# Nanobody variants against S-phase kinase-associated protein 1

Target, S-phase kinase-associated protein 1: MPNIKLQSSDGEIFEVDVEIAKQSVTIKTMLEDLGMDEEGDEEPIPLPNVNAAILKKVIQWCTHHKDDPPPPEDDENKEKRTDDIPVWDQEFLKVDQGTLFELILAANYLDIKGLLDVTCKTVANMIKGKTPEEIRKTFNIKNDFTEEEEAQVRRENMWCEEK

Starting nanobody, numbered sequentially: QLQLVESGGGLVQPGGSLRLSCEASGFTSSNNMNYWYRQAPGKQRELVAFIGIGGVTDYADSVKGRFTISRDNAKNTVYLQMNSLRPEDTAIYYCVTLVLTLYGLREYWGKGTPVTVSS

The predicted pose of the binder on its target:
Amino acid sequence: MPNIKLQSSDGEIFEVDVEIAKQSVTIKTMLEDLGMDEEGDEEPIPLPNVNAAILKKVIQWCTHHKDDPPPPEDDENKEKRTDDIPVWDQEFLKVDQGTLFELILAANYLDIKGLLDVTCKTVANMIKGKTPEEIRKTFNIKNDFTEEEEAQVRRENMWCEEK
Amino acid sequence: QLQLVESGGGLVQPGGSLRLSCEASGFTSSNNMNYWYRQAPGKQRELVAFIGIGGVTDYADSVKGRFTISRDNAKNTVYLQMNSLRPEDTAIYYCVTLVLTLYGLREYWGKGTPVTVSS
């Protein structure tokens, strides 16, 4: 099976079956635009927004789901249930909240709809019926950032979207 | 700094409708999770509606079928459409955004918009 190389934000290289990697629309588009299809060349595809620990988990999810049928195209008009997460995915998402949120960001950046759906459903289930104080405890939400820390976050982080 | 401004509250008769808006200024994106809380006099704040990254929604049982949360990323605005309003929906409604940052998860609250449902 042809493999490609993915490079995490912290520099680790992962060799991944190209069809598994193409579950990411972002990676699929990069491969098509650059002509790097099928045969992995020697140049890794950089993923500057996904660290190695998270990329490993993304690859694991994509490997498990490699034979899934495509999702229905136009189901955005339906109310999405949150009690229909597959059992394997429930176990896969038994992670700390920081990891869960990093997976959400990675799934969004890599455009992996199935992973985004199950991670967001997991968050919806975790907050259901909770007060703000209970949510803060559940997610260890910090309310004590200094003005300087907020300014630095704005300058250097995902708050600054490129459009 | 990210700021949230709610609008659209007011006085309405039972059975009426209101649309709350929550406009963000500063950095915003589809990478945020948004929800509405409400607080009636003398009660704890309760979650009303949630919209996650990718558009997953959930609602408190007391508002299912009557309220709809939505988001317009181009306008950096989250909406709460409230139909079939009842007196027990009377509360101050707060828009909340959870933002993922390098220093952890950060929550931002609006100042709230009052909704009064009375005959």

All structures and effects on binding are computed rather than measured.

## The CDR2 and CDR3 contacts

The first variant changes binder valine 56 to phenylalanine in CDR2 and threonine 101 to valine in CDR3. Val56 rests against target Cys120 and Lys121, and Thr101 against target Val153. Predicted affinity is about the same, so the starting design remains the template. The pose shifts: Phe56 meets target Lys80, Thr82 and Lys121, while Val101 only grazes target Leu105. CDR3 loses a hydrogen bond and a salt bridge, which may offset the new aromatic contacts.

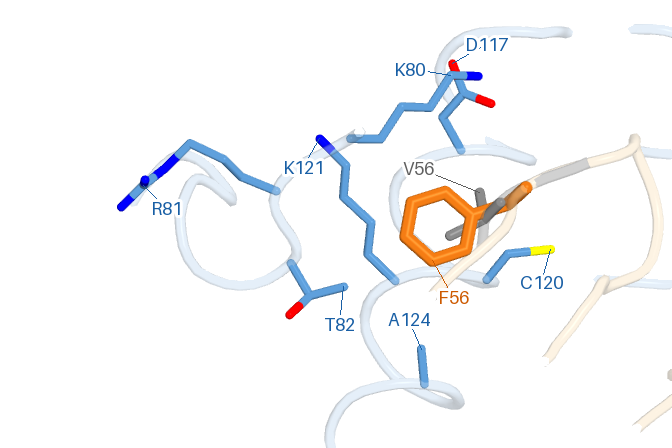
Valine 56 to phenylalanine near target Lys80, Thr82 and Lys121, with the old side chain gray, the new one orange and target residues blue. Here and below, any dashes link polar atoms that lie close in one sampled model; the description keeps to bonds found in a majority of the models.

Two CDR2 changes follow, isoleucine 53 to lysine and threonine 57 to glutamate. Ile53 contacts target Ile104 and Asn108, and Thr57 brushes target Lys80 and Thr82. The predicted effect is negative, and the template stands. No reliable pose emerges. A charge beside target Ile104 may be costly, but either change could be responsible.

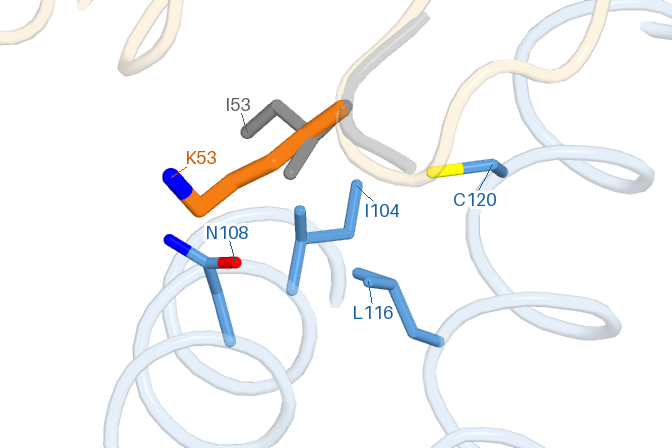
Isoleucine 53 to lysine, overlaid on the template's pose, with target Ile104, Asn108 and Leu116.

The next variant changes threonine 28 to valine in CDR1 and threonine 101 to serine in CDR3. Thr28 lightly touches target Trp159 and Glu161, while Thr101 contacts target Val153. The pair is predicted to strengthen binding and enters the template. In a shifted pose, Ser101 lies against target Phe145 and Val28 has no stable partner. The smaller serine may let CDR3 settle differently, though this variant cannot separate the two changes.

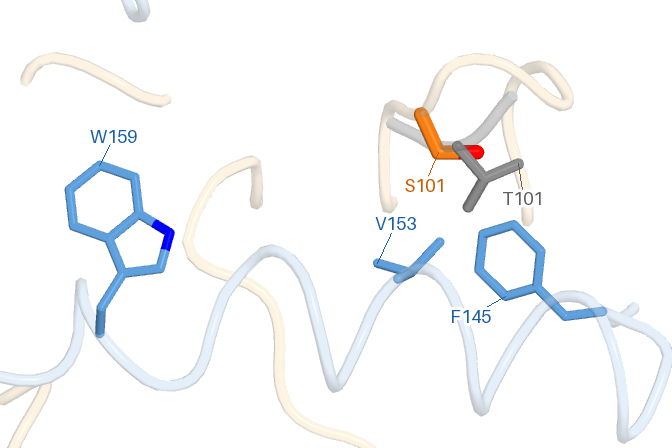
Threonine 101 to serine, with target Phe145, Val153 and Trp159.

Further along CDR3, leucine 105 changes to proline. The leucine touches target Phe101, Phe139 and Ile141 and shares a backbone hydrogen bond with target Lys142. Predicted affinity is higher, and this variant becomes the template. Proline keeps all of these except the Phe139 contact, and binder Ser29 gains a hydrogen bond to target Asn157. Because its ring restricts the backbone, proline plausibly holds the loop in a shape suited to this hydrophobic patch.

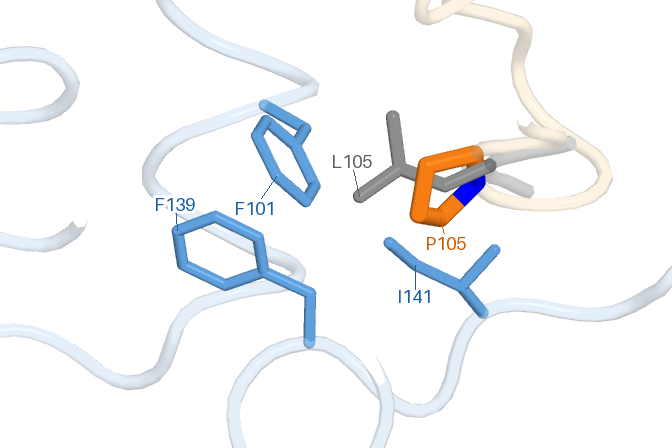
Leucine 105 to proline, with target Phe101, Phe139 and Ile141.

Changing leucine 98 to threonine alters a CDR3 residue that sits against target Ile141. The change is predicted to weaken binding, so leucine stays. Thr98 scarcely reaches Ile141, and binder Tyr37 loses its hydrogen bond to the backbone of target Lys130. A shorter, more polar side chain probably covers this nonpolar surface less well.

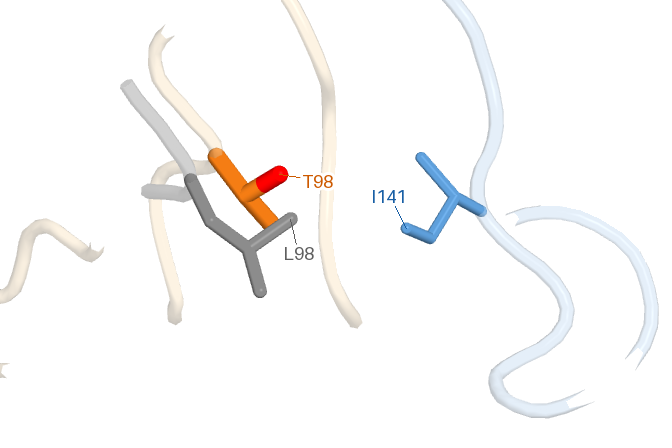
Leucine 98 to threonine, with target Ile141.

In CDR2, glycine 52 changes to serine at a point of faint contact with target Cys120. The predicted effect is neutral, and the template keeps glycine. Serine makes fuller contact with Cys120, but binder Ile53, Val56 and Asp58 lose contact with target Leu116, Asp117 and Thr82, respectively. The gain and losses may cancel.

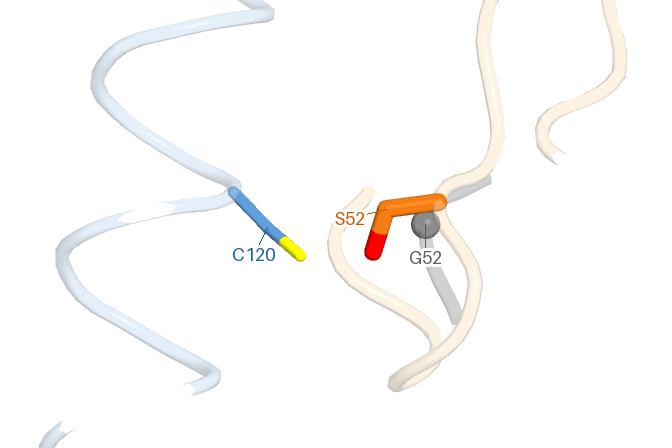
Glycine 52 to serine, with target Cys120.

Another variant changes tyrosine 103 to proline and proline 105 to valine, both in CDR3. Tyr103 lies along target Glu149 and Gln152, while Pro105 touches target Phe101 and Ile141 and bonds to the backbone of target Lys142. Predicted affinity is lower, and neither change is kept. Pro103 finds no lasting contact, and Val105 retains the hydrophobic contacts without the hydrogen bond. Moving the proline may distort the loop, and losing the tyrosine ring may also contribute.

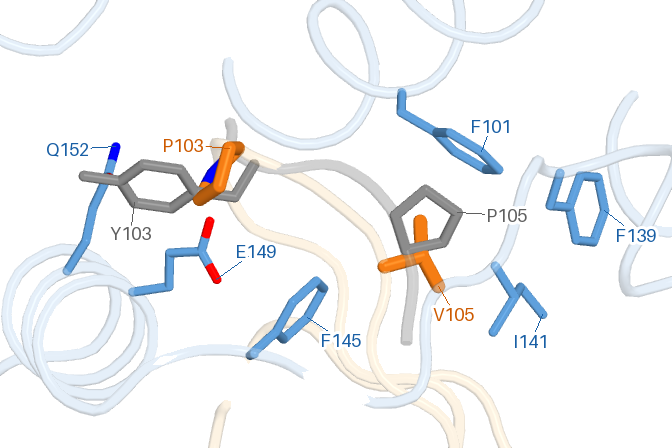
Proline 105 to valine and tyrosine 103 to proline, with target Phe101, Ile141, Glu149 and Gln152.

Binder threonine 57 to glutamate is then paired with proline 105 to glutamate. Thr57 skims target Thr82, and Pro105 sits against target Phe101 and Ile141. The predicted effect is strongly negative, leaving the template as it is. The variant cannot be placed reliably on the target. A carboxylate in a hydrophobic patch is a plausible cause, but Glu57 occurs in both variants with uncertain poses and may share the blame.

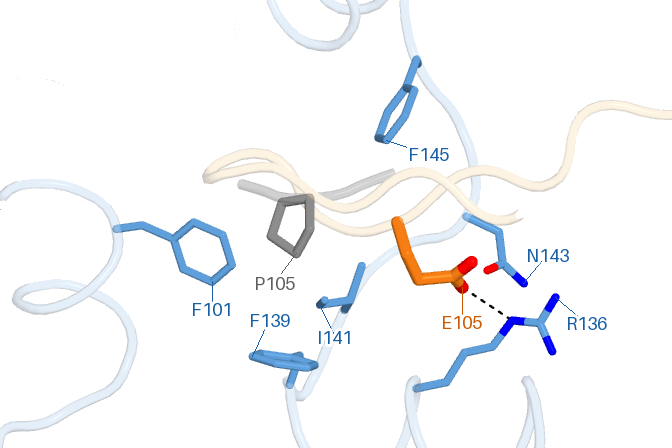
Proline 105 to glutamate, with target Phe101, Phe139 and Ile141.

The following variant changes glycine 54 to alanine in CDR2 and glutamate 107 to alanine in CDR3. Gly54 grazes target Lys113 and Leu116, while Glu107 contacts target Ile141 and forms a salt bridge with target Arg136. Together the changes are predicted to weaken binding and are set aside. Ala54 meets Leu116 and Ala107 still reaches Ile141, but the salt bridge is gone. That loss is a likely explanation, although it is not tested alone.

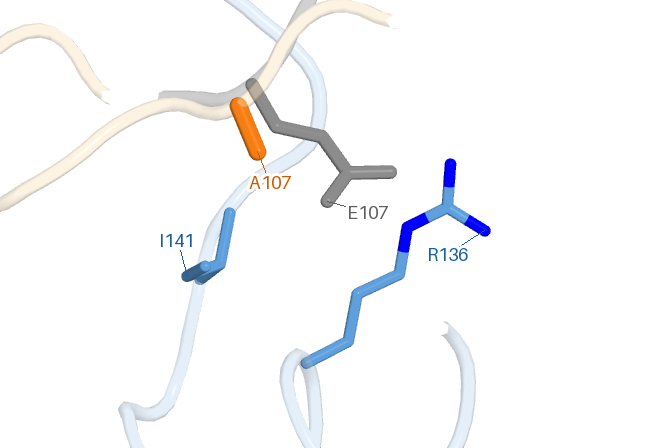
Glutamate 107 to alanine, with target Arg136 and Ile141.

## CDR1 and the target's C-terminal region

Changing valine 28 to threonine restores the starting CDR1 residue, where valine now only brushes target Asn157. Predicted affinity is essentially unchanged, so Val28 stays. Thr28 hydrogen-bonds to the backbone of target Met158 and touches target Cys160, while binder Phe27 and Val99 lose contact with target Phe145. This apparently even trade suggests that Ser101 mattered more in the earlier pair, although the template has since acquired Pro105.

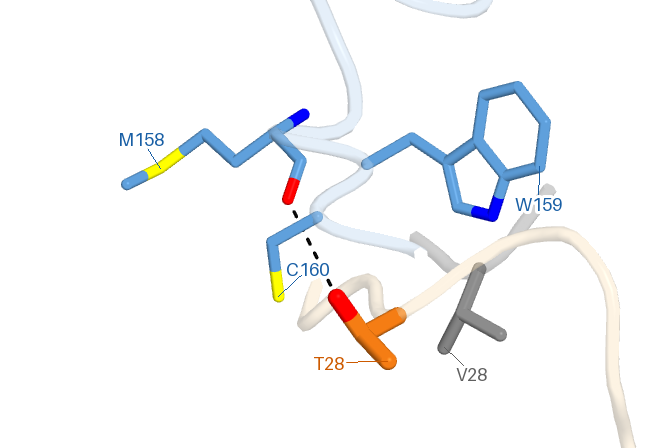
Valine 28 to threonine, with the template overlaid on the new pose, beside target Met158, Trp159 and Cys160.

At the neighboring binder position, serine 29 changes to asparagine. Ser29 hydrogen-bonds to target Asn157. There is no clear predicted effect, and serine is retained. Asn29 rests against target Val153 and Asn157, perhaps replacing the hydrogen bond with contacts of similar value.

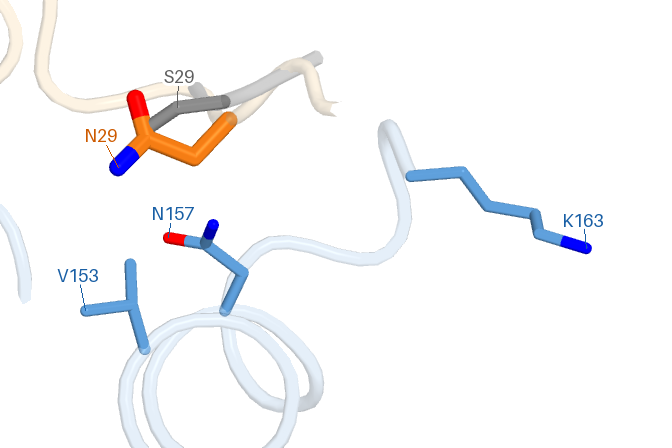
Serine 29 to asparagine, with target Val153, Asn157 and Lys163.

Next, asparagine 31 to serine in CDR1 accompanies arginine 106 to tryptophan in CDR3. Asn31 touches target Leu105 and hydrogen-bonds to target Asn108. Arg106 contacts target Lys142, Asp144 and Phe145, bonds to the Asp144 backbone and forms a salt bridge with target Glu149. This variant has lower predicted affinity and is dropped. Ser31 makes only marginal contacts, while Trp106 meets target Lys142, Phe145 and Val153 without arginine's polar bonds. Both changes remove polar interactions, so either may account for the result.

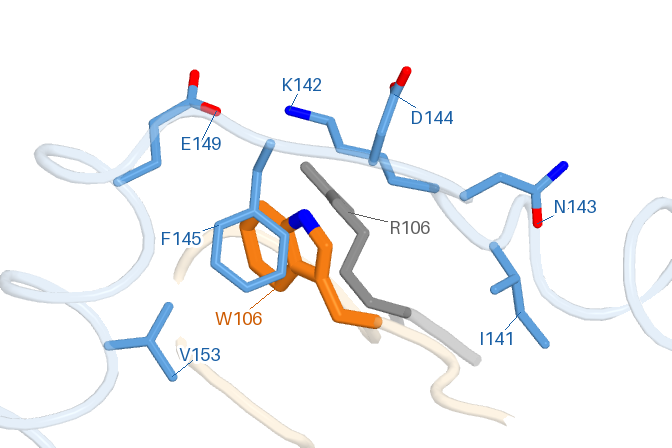
Arginine 106 to tryptophan, with target Lys142, Asp144, Phe145 and Glu149.

## The central helices and the rim

In CDR1, methionine 33 changes to leucine. Met33 lies against the helical target residues Ile104 and Val123. The predicted effect is positive, and Leu33 joins the template. Leucine only lightly touches target Cys120 and Val123, and binder Ser29 loses its hydrogen bond to target Asn157, so the contacts do not explain the gain. One possibility is that the less flexible leucine costs less to hold in place.

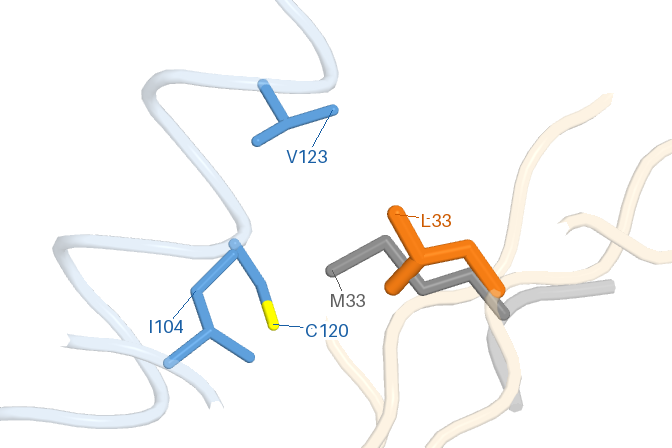
Methionine 33 to leucine, with target Ile104, Cys120 and Val123.

Changing isoleucine 51 to histidine alters a CDR2 residue with no consistent target contact. Predicted affinity holds about level, and the template is unchanged. Histidine also finds no steady partner, which probably explains the indifference.

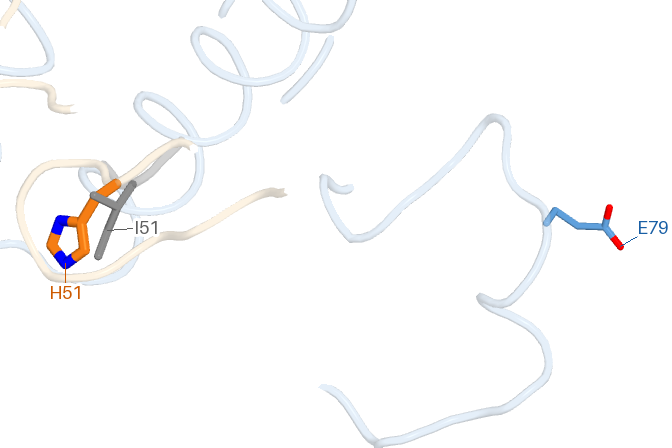
Isoleucine 51 to histidine, with target Glu79.

A further variant changes glycine 26 to tyrosine in CDR1 and tyrosine 103 to arginine in CDR3. Gly26 just reaches target Arg154, and Tyr103 lies along target Glu149 and Gln152. The combination is predicted to weaken binding and is not adopted. Tyr26 rests against Arg154, but Arg103 keeps only Gln152, and binder Arg106 loses its packing against target Lys142 and Asp144. Both variants that replace Tyr103 fare worse, suggesting that its ring helps seat CDR3, though each carries a second change.

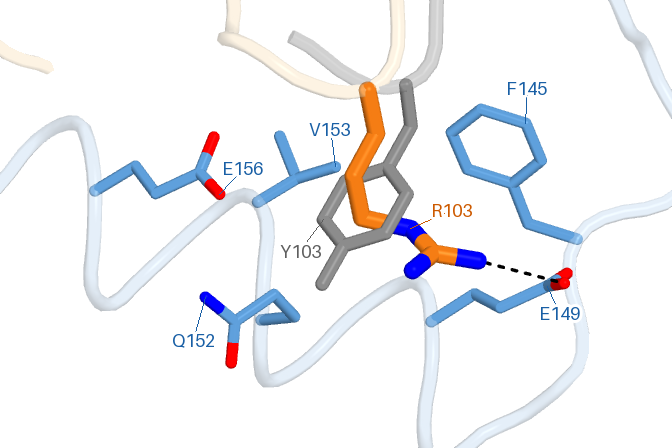
Tyrosine 103 to arginine, with target Phe145, Glu149 and Gln152.

Binder isoleucine 51, still without a steady target partner, then changes to lysine. The predicted effect is neutral, and isoleucine remains. Like histidine, lysine makes no persistent contact, consistent with a position that contributes little to the interface.

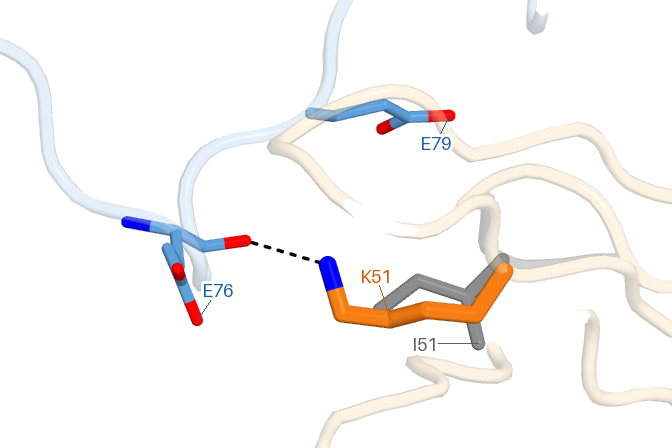
Isoleucine 51 to lysine, with target Glu76 and Glu79.

## The interface as a whole

The best design combines threonine 28 to valine, methionine 33 to leucine, threonine 101 to serine and leucine 105 to proline. Its predicted affinity is far higher than that of the start, and its interface is modelled with confidence.

Final sequence: QLQLVESGGGLVQPGGSLRLSCEASGFVSSNNLNYWYRQAPGKQRELVAFIGIGGVTDYADSVKGRFTISRDNAKNTVYLQMNSLRPEDTAIYYCVTLVLSLYGPREYWGKGTPVTVSS

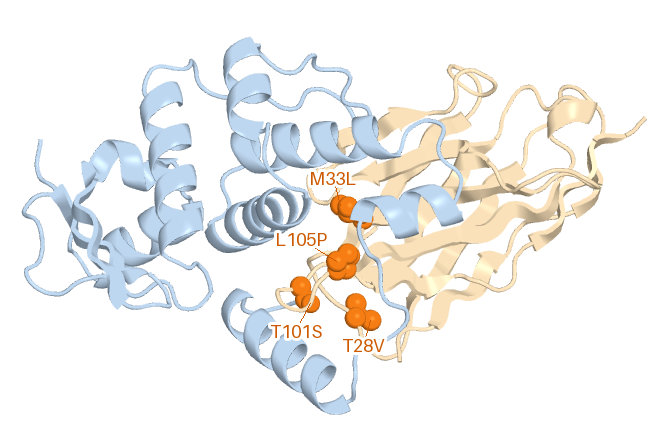
The final complex, with the target pale blue, the binder pale orange and side chains that differ from the start as orange spheres.

The predictions favor a binder that covers two hydrophobic areas. Binder Leu98, Leu100 and Pro105 cover the surface around target Phe101 and Ile141, while binder Tyr35, Leu47 and Phe50, not varied here, gather around target Ile127. Single changes support leucine at binder positions 33 and 98 and proline at 105. Paired changes less directly support a small serine at 101, an aromatic ring at 103, and polar partners: binder Asn31, Arg106 and Glu107 for target Asn108, Glu149 and Arg136, respectively.

Binder positions 28, 29, 51 and 52 tolerate the alternatives tried. The predictions disfavor a short polar residue at 98, variants that remove the salt bridges of 106 or 107 by replacing those residues, and combinations that introduce charge at 53, 57 or 105.